Engineer: How does a small binder cover a site that mixes greasy helical surfaces, scattered charges and an exposed strand edge? The target is an HK97 gp10 family phage protein from Clostridium, possibly one domain of it.

Target sequence: MLKDLHCVKSKFSAELPKLKTSMGKTLKDDIKRYTPRDSGRLAKSYKLKVTGDEIEVSTDVEYAPYVDNGHSAGSSFVKGVHMYDKAINNFHVKSDKLVNDFLDQVNPFK

Starting 74-residue minibinder: MEEEFEKEWDDLQREFKRQQKKLVKDLKKSLKGGKDSEDLKLPFLKALNKVAKPMRKFLDFAEEEVKEEKAALQ

Predicted starting complex, target first:
Amino acid sequence: MLKDLHCVKSKFSAELPKLKTSMGKTLKDDIKRYTPRDSGRLAKSYKLKVTGDEIEVSTDVEYAPYVDNGHSAGSSFVKGVHMYDKAINNFHVKSDKLVNDFLDQVNPFK
Amino acid sequence: MEEEFEKEWDDLQREFKRQQKKLVKDLKKSLKGGKDSEDLKLPFLKALNKVAKPMRKFLDFAEEEVKEEKAALQ
């Protein structure tokens, strides 16, 4: 059955920005959660910017790739934390739910 | 007419989900590549907006078609 399209259009306009913000916050929060606390400068550095076209989770901390991938320390190698991989794996599941909830809310049919 | 509209909407929903899954997959790929600059810049929403625009246009079109059909029946 076709719903009231005026109301569906209004809901679409209200819910799409909420979806974008929720996706961005989810990714940022998970990256922070997986970042070691002894790298407190890095854990505090993540910035979220959400526009109509982009989510940007960024850091200006120059050593972030070495924490993520690992690095050499004298004659040994310090294993990477892989916080970005962990966050993205979690984001796969969470973003799927967010998208399905959005699509259900703006469905003009039942 | 409603059945045709529902099919088109289902196609758009499927494309929206496909783009979301593709972009998450591409994000994993980007991070494996690693770059010195622009870490974690995720133009993720641009692809979703590309499907969101035709979804909005479909809703506009469907609203006008229902309105015109009602007027023609009177």

Analyst: In the starting model, two binder helices lie against the target's nonpolar side chains, while a short strand between them pairs with the target's strand. All structures and binding outcomes here are computational estimates, and none has been measured.

Engineer: The first candidate changes the binder by K28E, L31A and L42K. Lys28 in helix 1 hydrogen-bonds to target Asn89, loop residue Leu31 touches target Tyr84 and Ile88, and strand residue Leu42 touches target Leu27. Is predicted binding weaker?

Analyst: Not weaker, about equivalent, so the start remains the current lead. Those contacts fade, but Lys42 keeps the backbone bond to target Ile55, which may matter more than its side chain.

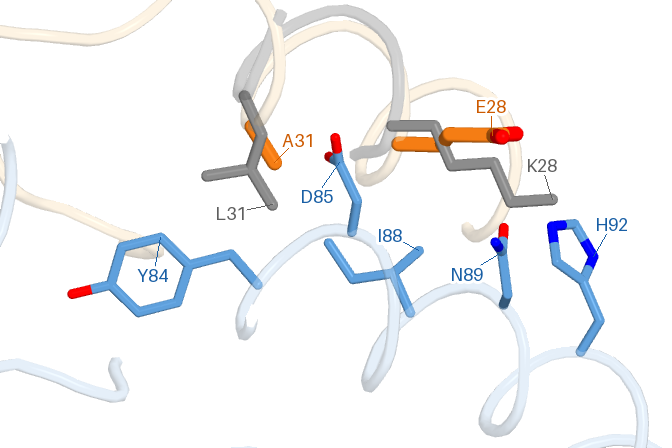
K28E and L31A near target Tyr84, Ile88 and Asn89, with old side chains gray, new ones orange and target residues blue. Each close-up shows one of several predicted models, with close polar atoms joined by dashes; the text counts only contacts that most of the models share.

Engineer: Take Q20N and N49S. Gln20 hydrogen-bonds to target Ser95, and Asn49 in helix 2 to target Lys20, Gly52 and Asp53. Which way does predicted binding move?

Analyst: It stays about put, and neither is kept. Asn20 bonds to target Ser95 and Asp96, while Ser49 loses its bonds. Water competes for such polar partners, so their net value may be small.

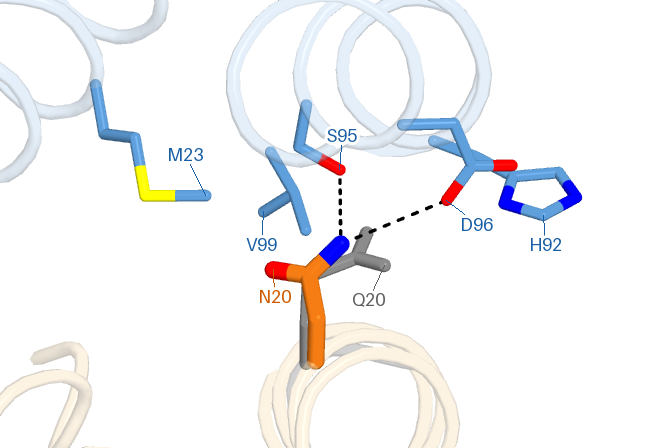
Q20N near target Ser95, Asp96 and Val99.

Engineer: With L27M, A62G and E63A, binder Leu27 touches target Ile88, Ala62 grazes target Leu5, and Glu63 forms a salt bridge with target Lys9. Is this predicted to bind worse than the current lead?

Analyst: Yes, worse. Met27 adds contact with target Leu27 and Phe91, but the salt bridge disappears. That loss, or flexible glycine loosening helix 2, could outweigh the extra packing.

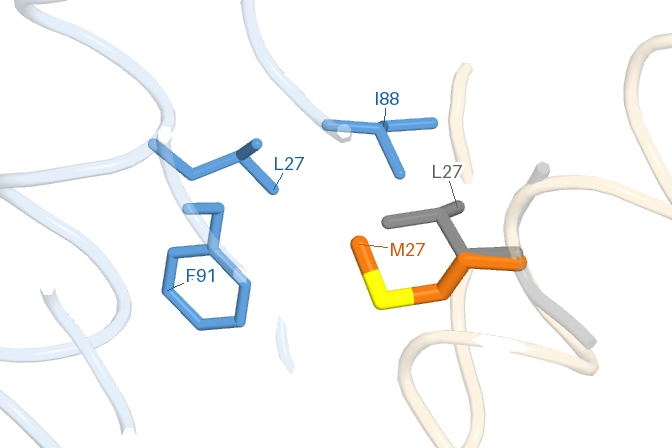
L27M beside target Leu27, Ile88 and Phe91.

Engineer: L45H and N49H replace the leucine lying against target Lys20 and Asp53 through Ile55, and that hydrogen-bonding asparagine. What happens to predicted affinity?

Analyst: It hardly changes, and the current lead stands. His45 only brushes target Asp53, and His49 finds no lasting partner. The start of helix 2 seems tolerant.

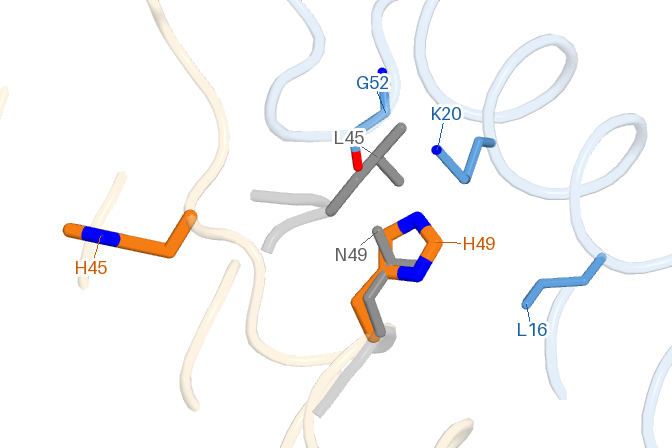
L45H and N49H near target Lys20 and Gly52, with the old binder overlaid on the new pose.

Engineer: Now K17R, K41M and R56A. Lys17 hydrogen-bonds to target Asn100, Lys41 rests on target Glu56, and Arg56 bonds to target Ser13. Before I order it, is binding expected to suffer?

Analyst: No, it is essentially neutral and is not adopted. Arg17 and Met41 preserve the old contacts, and the bond lost with Ala56 appears dispensable.

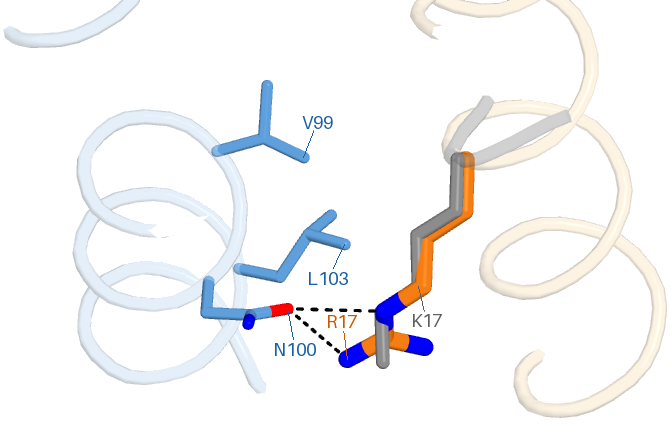
K17R beside target Asn100 and Leu103.

Engineer: K41M and A62M replace the lysine on target Glu56 and the alanine grazing target Leu5. Weaker or stronger in the prediction?

Analyst: Stronger, and both enter the current lead. Met62 reaches target Leu5 and Phe109, while Met41 has no stable contact. Covering that greasy patch with a longer side chain is a plausible reason, though A62M is not tested alone.

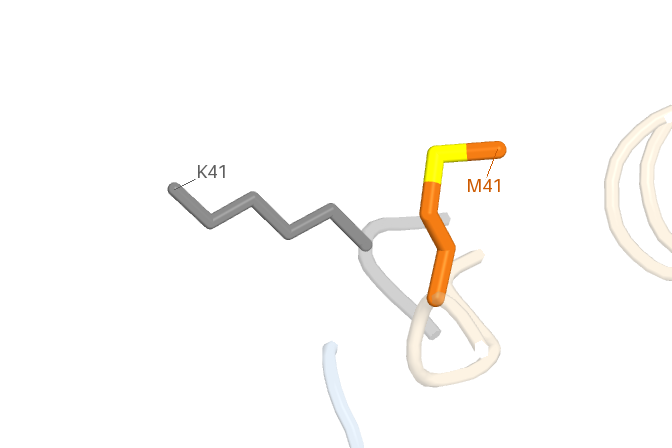
K41M with the old binder overlaid on the new pose, and no target residue close enough to draw.

Engineer: Consider F5L, W9Q and K46H. Phe5 touches target Phe109, Trp9 covers target Val106, Pro108 and Phe109, and Lys46 skims target Asp53 and Glu54. Do these make a weaker predicted binder?

Analyst: Yes, far weaker, with no reliable placement on the target. Removing both aromatic rings probably strips the cover from the target's nonpolar tail.

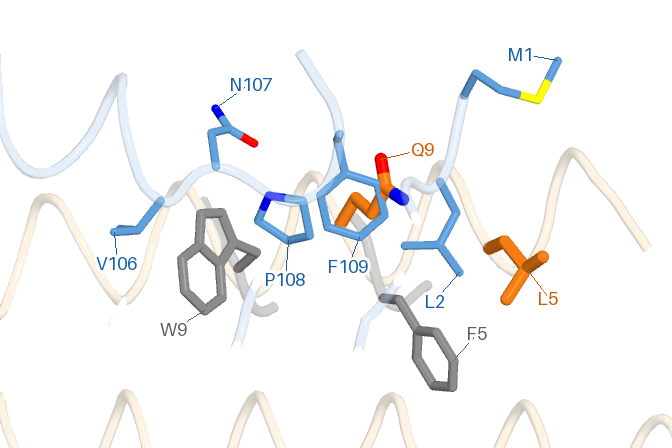
W9Q and F5L overlaid on the earlier design's pose, near target Val106, Pro108 and Phe109.

Engineer: What about E2I, S37Q and L48D? Glu2 bonds to the backbone of target Met1 and Leu2, Ser37 has no regular partner, and Leu48 touches target Leu19. Where does modelled binding go?

Analyst: Essentially nowhere, so the current lead stays. Ile2 lies against target Leu2 and Phe109, perhaps offsetting the lost bonds with nonpolar contact. Gln37 stays free, and Asp48 meets target Glu54.

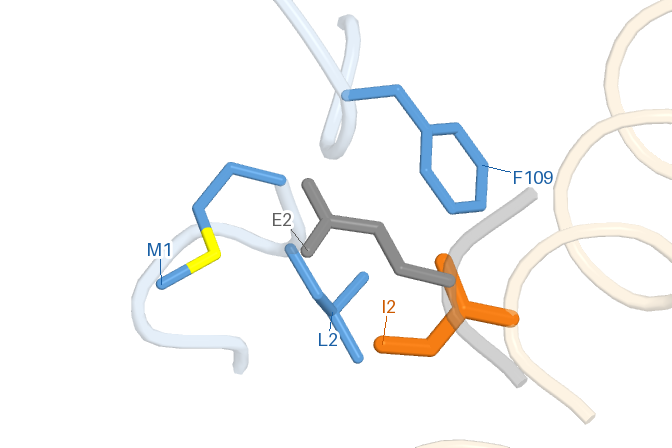
E2I beside target Met1, Leu2 and Phe109.

Engineer: E38D and M62V alter an unengaged loop residue and the methionine on target Leu5 and Phe109. Is computed binding worse?

Analyst: Yes, worse, and the binder shifts. Asp38 remains unengaged, while Val62 touches only target Leu5. Valine is shorter and less suited to helices, either of which could contribute.

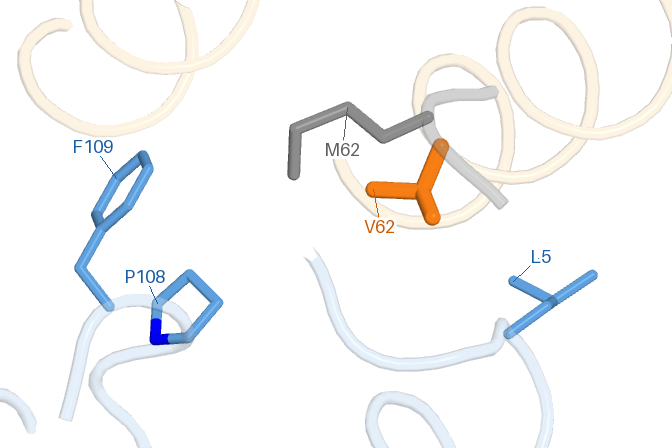
M62V near target Leu5, Pro108 and Phe109.

Engineer: D39G, L42I and P43L lie in and beside the binder's strand. Asp39 grazes target Pro65, Leu42 now touches target Ser58, and Pro43 contacts target Leu27 and Val57. What do they do to expected affinity?

Analyst: They raise it, and all are carried forward. Gly39 makes a backbone bond with target Thr59, Ile42 lies over target Glu54 and Glu56, and Leu43 pairs with target Ile55 while touching Phe91. The strand pairing shifts, turning binder Met41 toward the target's nonpolar residues. Replacing proline frees a backbone NH, which may help, but the changes share the credit.

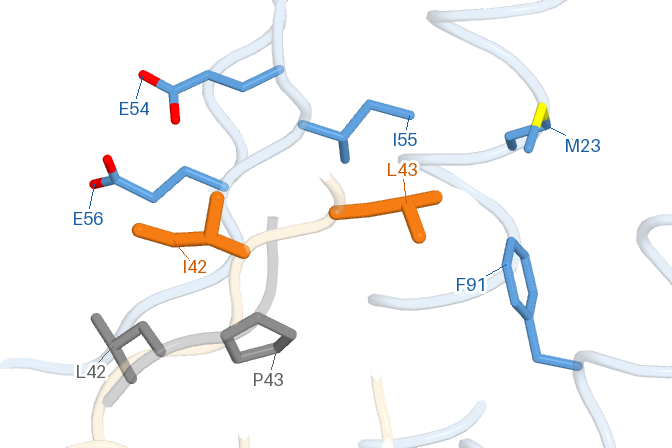
P43L and L42I near target Glu54, Ile55, Glu56 and Phe91, with the old binder overlaid on the new pose.

Engineer: Then F16K, L23I and I42Y. Phe16 nestles among target Leu19, Val99, Phe102 and Leu103, Leu23 makes no lasting contact, and Ile42 covers target Glu54 and Glu56. Would ordering this cost predicted binding?

Analyst: Yes, heavily, and no dependable complex emerges. Putting a charge into that hydrophobic pocket is the likeliest cause, although the other changes may contribute.

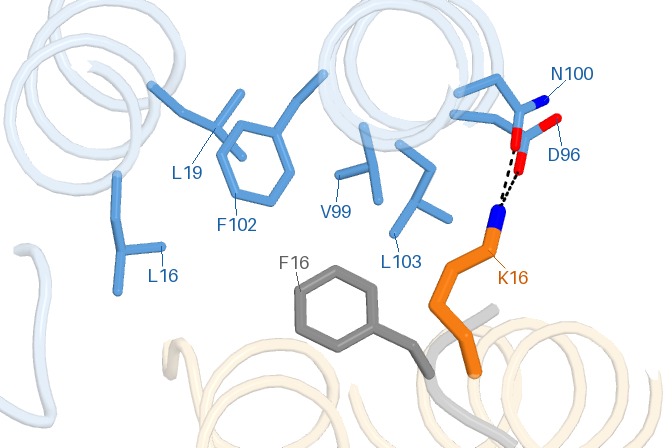
F16K near target Leu19, Val99, Phe102 and Leu103.

Engineer: F16Y, G39S and M55F involve the same pocket, the glycine bonded to target Thr59, and the methionine on target Phe12. Stronger or weaker, as modelled?

Analyst: Much weaker. Tyr16 touches target Phe12 and Phe102 but loses the other pocket residues, Ser39 loses the backbone bond, and Phe55 stays on target Phe12. The pocket may reject even a hydroxyl, or the loop may need glycine's flexibility.

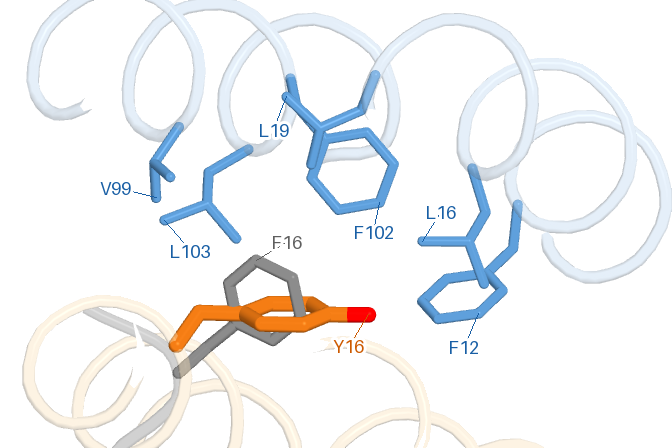
F16Y among target Phe12, Leu19, Val99, Phe102 and Leu103.

Engineer: Take F5I, M41K and L43M. Phe5 touches target Phe109. Met41 contacts target Leu27, Ile31, Tyr84 and Ile88 and pairs with Val57, while Leu43 sits on target Ile55 and Phe91. Is the predicted binder weaker?

Analyst: Yes, weaker. Ile5 retains its contact, but Lys41 touches only target Glu56, Met43 scarcely engages, and both lose their backbone bonds. Position 41, previously tolerant of lysine, seems to prefer a nonpolar side chain in this strand pairing.

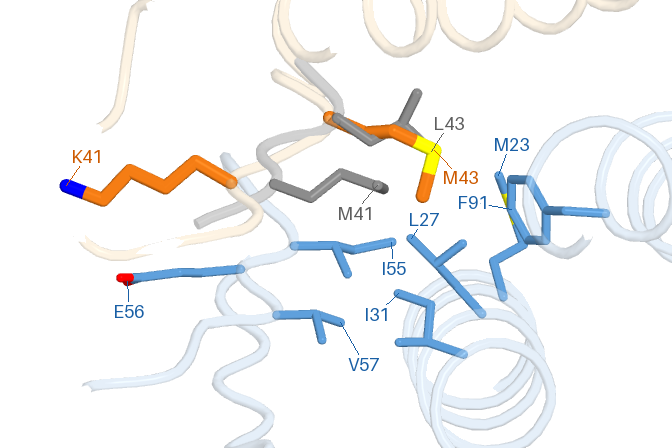
M41K and L43M near target Leu27, Ile31, Ile55, Glu56 and Phe91.

Engineer: With E6R, K17R and E38P, Glu6 touches target Phe109, Lys17 contacts target Asn100 and Leu103, and Glu38 has no fixed partner. In which direction is binding predicted to go?

Analyst: Upward, making this the current lead. Both arginines keep the old contacts, Pro38 settles against target Thr59 and Asp60, and binder Lys21 gains a salt bridge to target Asp96. Losing negative charge near acidic target residues might help, but no change is isolated.

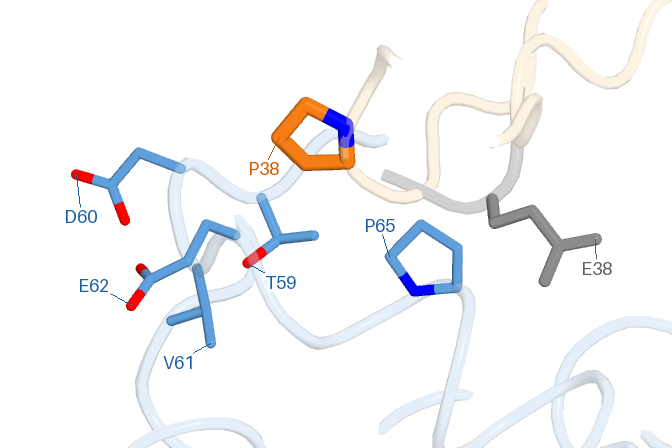
E38P near target Thr59, Asp60 and Glu62, with the old binder overlaid on the new pose.

Engineer: Q13M and P38K replace the glutamine on target Leu103 and that proline. Is modelled binding worse than the current lead's?

Analyst: No, comparable, and neither is kept. Met13 also reaches target Asn107, while Lys38 only skims target Thr59. Proline looks inessential, unless Met13 compensates.

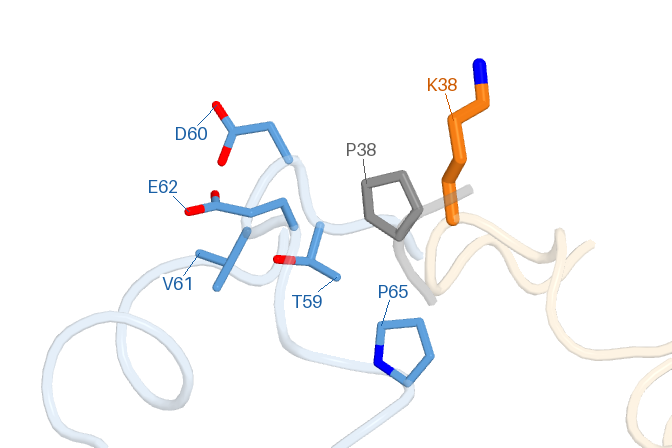
P38K near target Thr59, Asp60 and Glu62.

Engineer: Now R6E, K21R and V24I. Arg6 touches target Phe109, Lys21 pairs with target Asp96, and Val24 meets target Phe91 and His92. How does predicted affinity respond?

Analyst: It falls. All the replacements keep their partners, so those contacts do not explain it. The charge reversal at position 6 is one possibility.

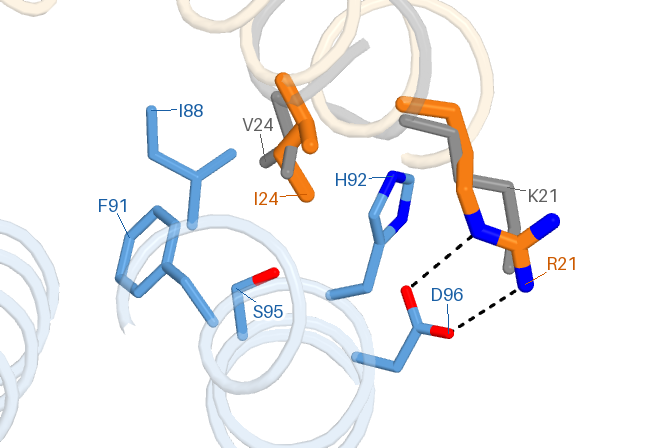
V24I and K21R near target Phe91, His92 and Asp96.

Engineer: K21M, P38V and L59E replace the lysine on target Asp96, the proline on target Thr59 and Asp60, and a leucine against target Val8, Lys9, Phe12 and Pro108. Before ordering, should I expect binding to suffer?

Analyst: Yes, the predicted loss is large, and the binder moves. Met21 and Glu59 hold no stable contacts, and Val38 just brushes target Glu62. A carboxylate probably fits poorly on that mostly nonpolar patch, and the lost salt bridge may add to the cost.

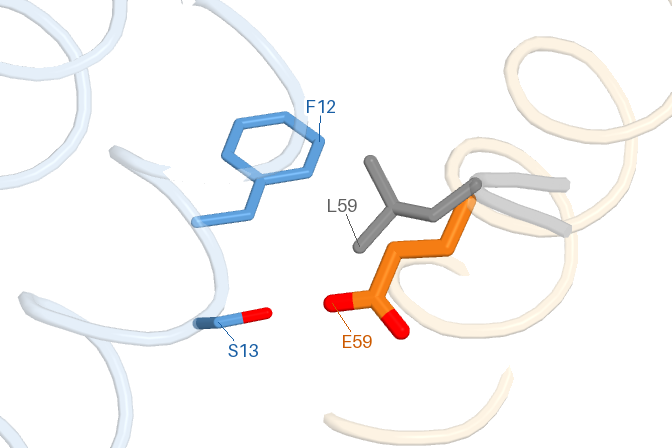
L59E near target Phe12 and Ser13, with the old binder overlaid on the new pose.

Engineer: In F5L and N49Q, Phe5 touches target Leu2 and Phe109, and Asn49 bonds to target Lys20, Gly52 and Asp53. Is computed binding weaker or stronger?

Analyst: Weaker. Leu5 loses target Leu2, and Gln49 keeps only the bond to target Lys20. Since position 49 tolerates serine and histidine in earlier candidates, the missing ring is the likelier cause.

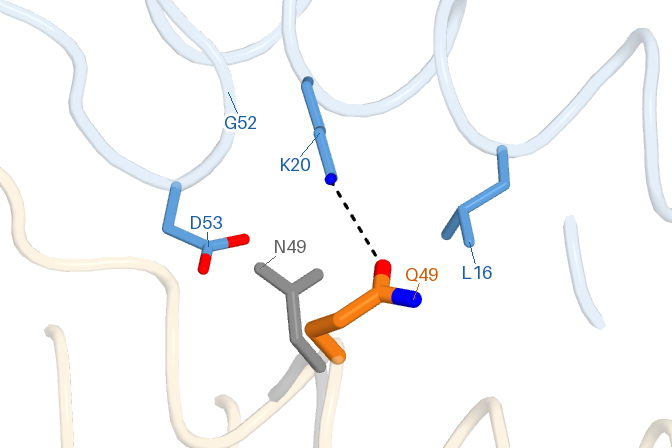
N49Q near target Lys20, Gly52 and Asp53.

Engineer: R6E and L43N replace the arginine on target Phe109 and the leucine on target Ile55 and Phe91. Does the prediction make this a weaker binder?

Analyst: Yes, weaker. Glu6 keeps its contact, but Asn43 loses the packing and the backbone bond. Asparagine probably suits this greasy strand position poorly, though the charge reversal could also matter.

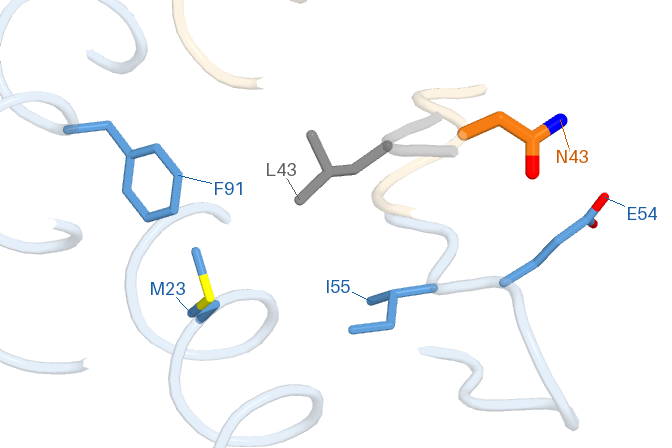
L43N near target Glu54, Ile55 and Phe91.

Engineer: Which design is best overall?

Analyst: The one carrying E6R, K17R, E38P, D39G, K41M, L42I, P43L and A62M. It is predicted to bind far better than the start, with a confidently modelled interface.

Its sequence: MEEEFRKEWDDLQREFRRQQKKLVKDLKKSLKGGKDSPGLMILFLKALNKVAKPMRKFLDFMEEEVKEEKAALQ

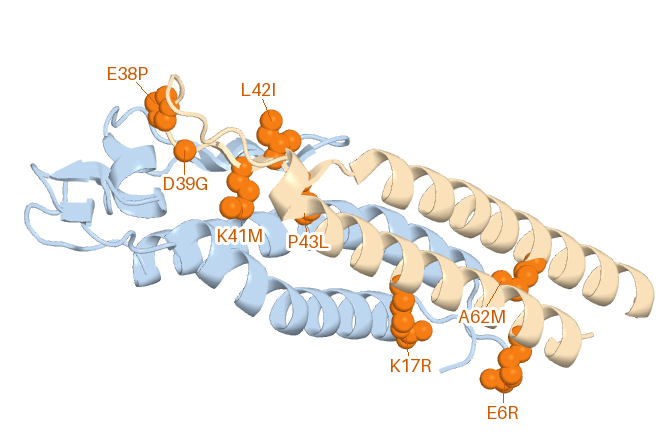
The final complex, with the target pale blue, the binder pale orange and side chains that differ from the start as orange spheres.

Engineer: What does this target want from a binder?

Analyst: The predictions favor nonpolar anchors along both helices, though the changes come in groups and individual roles are inferred. Binder Phe5 and Trp9 cover the target's tail around Phe109, and Phe16 fills the pocket beside target Phe102. Binder Leu59 lies against target Val8 and Phe12, with a long side chain like Met62 reaching target Leu5.

In the strand region, they favor Gly39, Met41 and Leu43, whose backbones pair with target Thr59, Val57 and Ile55 while the methionine and leucine meet nonpolar surfaces. Around the edges, the favored design has Arg6, Lys21 facing target Asp96, and Glu63 facing target Lys9. Binder positions 2, 28 and 45 look more forgiving, as does 49 in most candidates.

They disfavor losing the aromatic rings, shortening Met62, disturbing the strand pairing, and putting polar or charged groups at binder positions 16, 41, 43 or 59.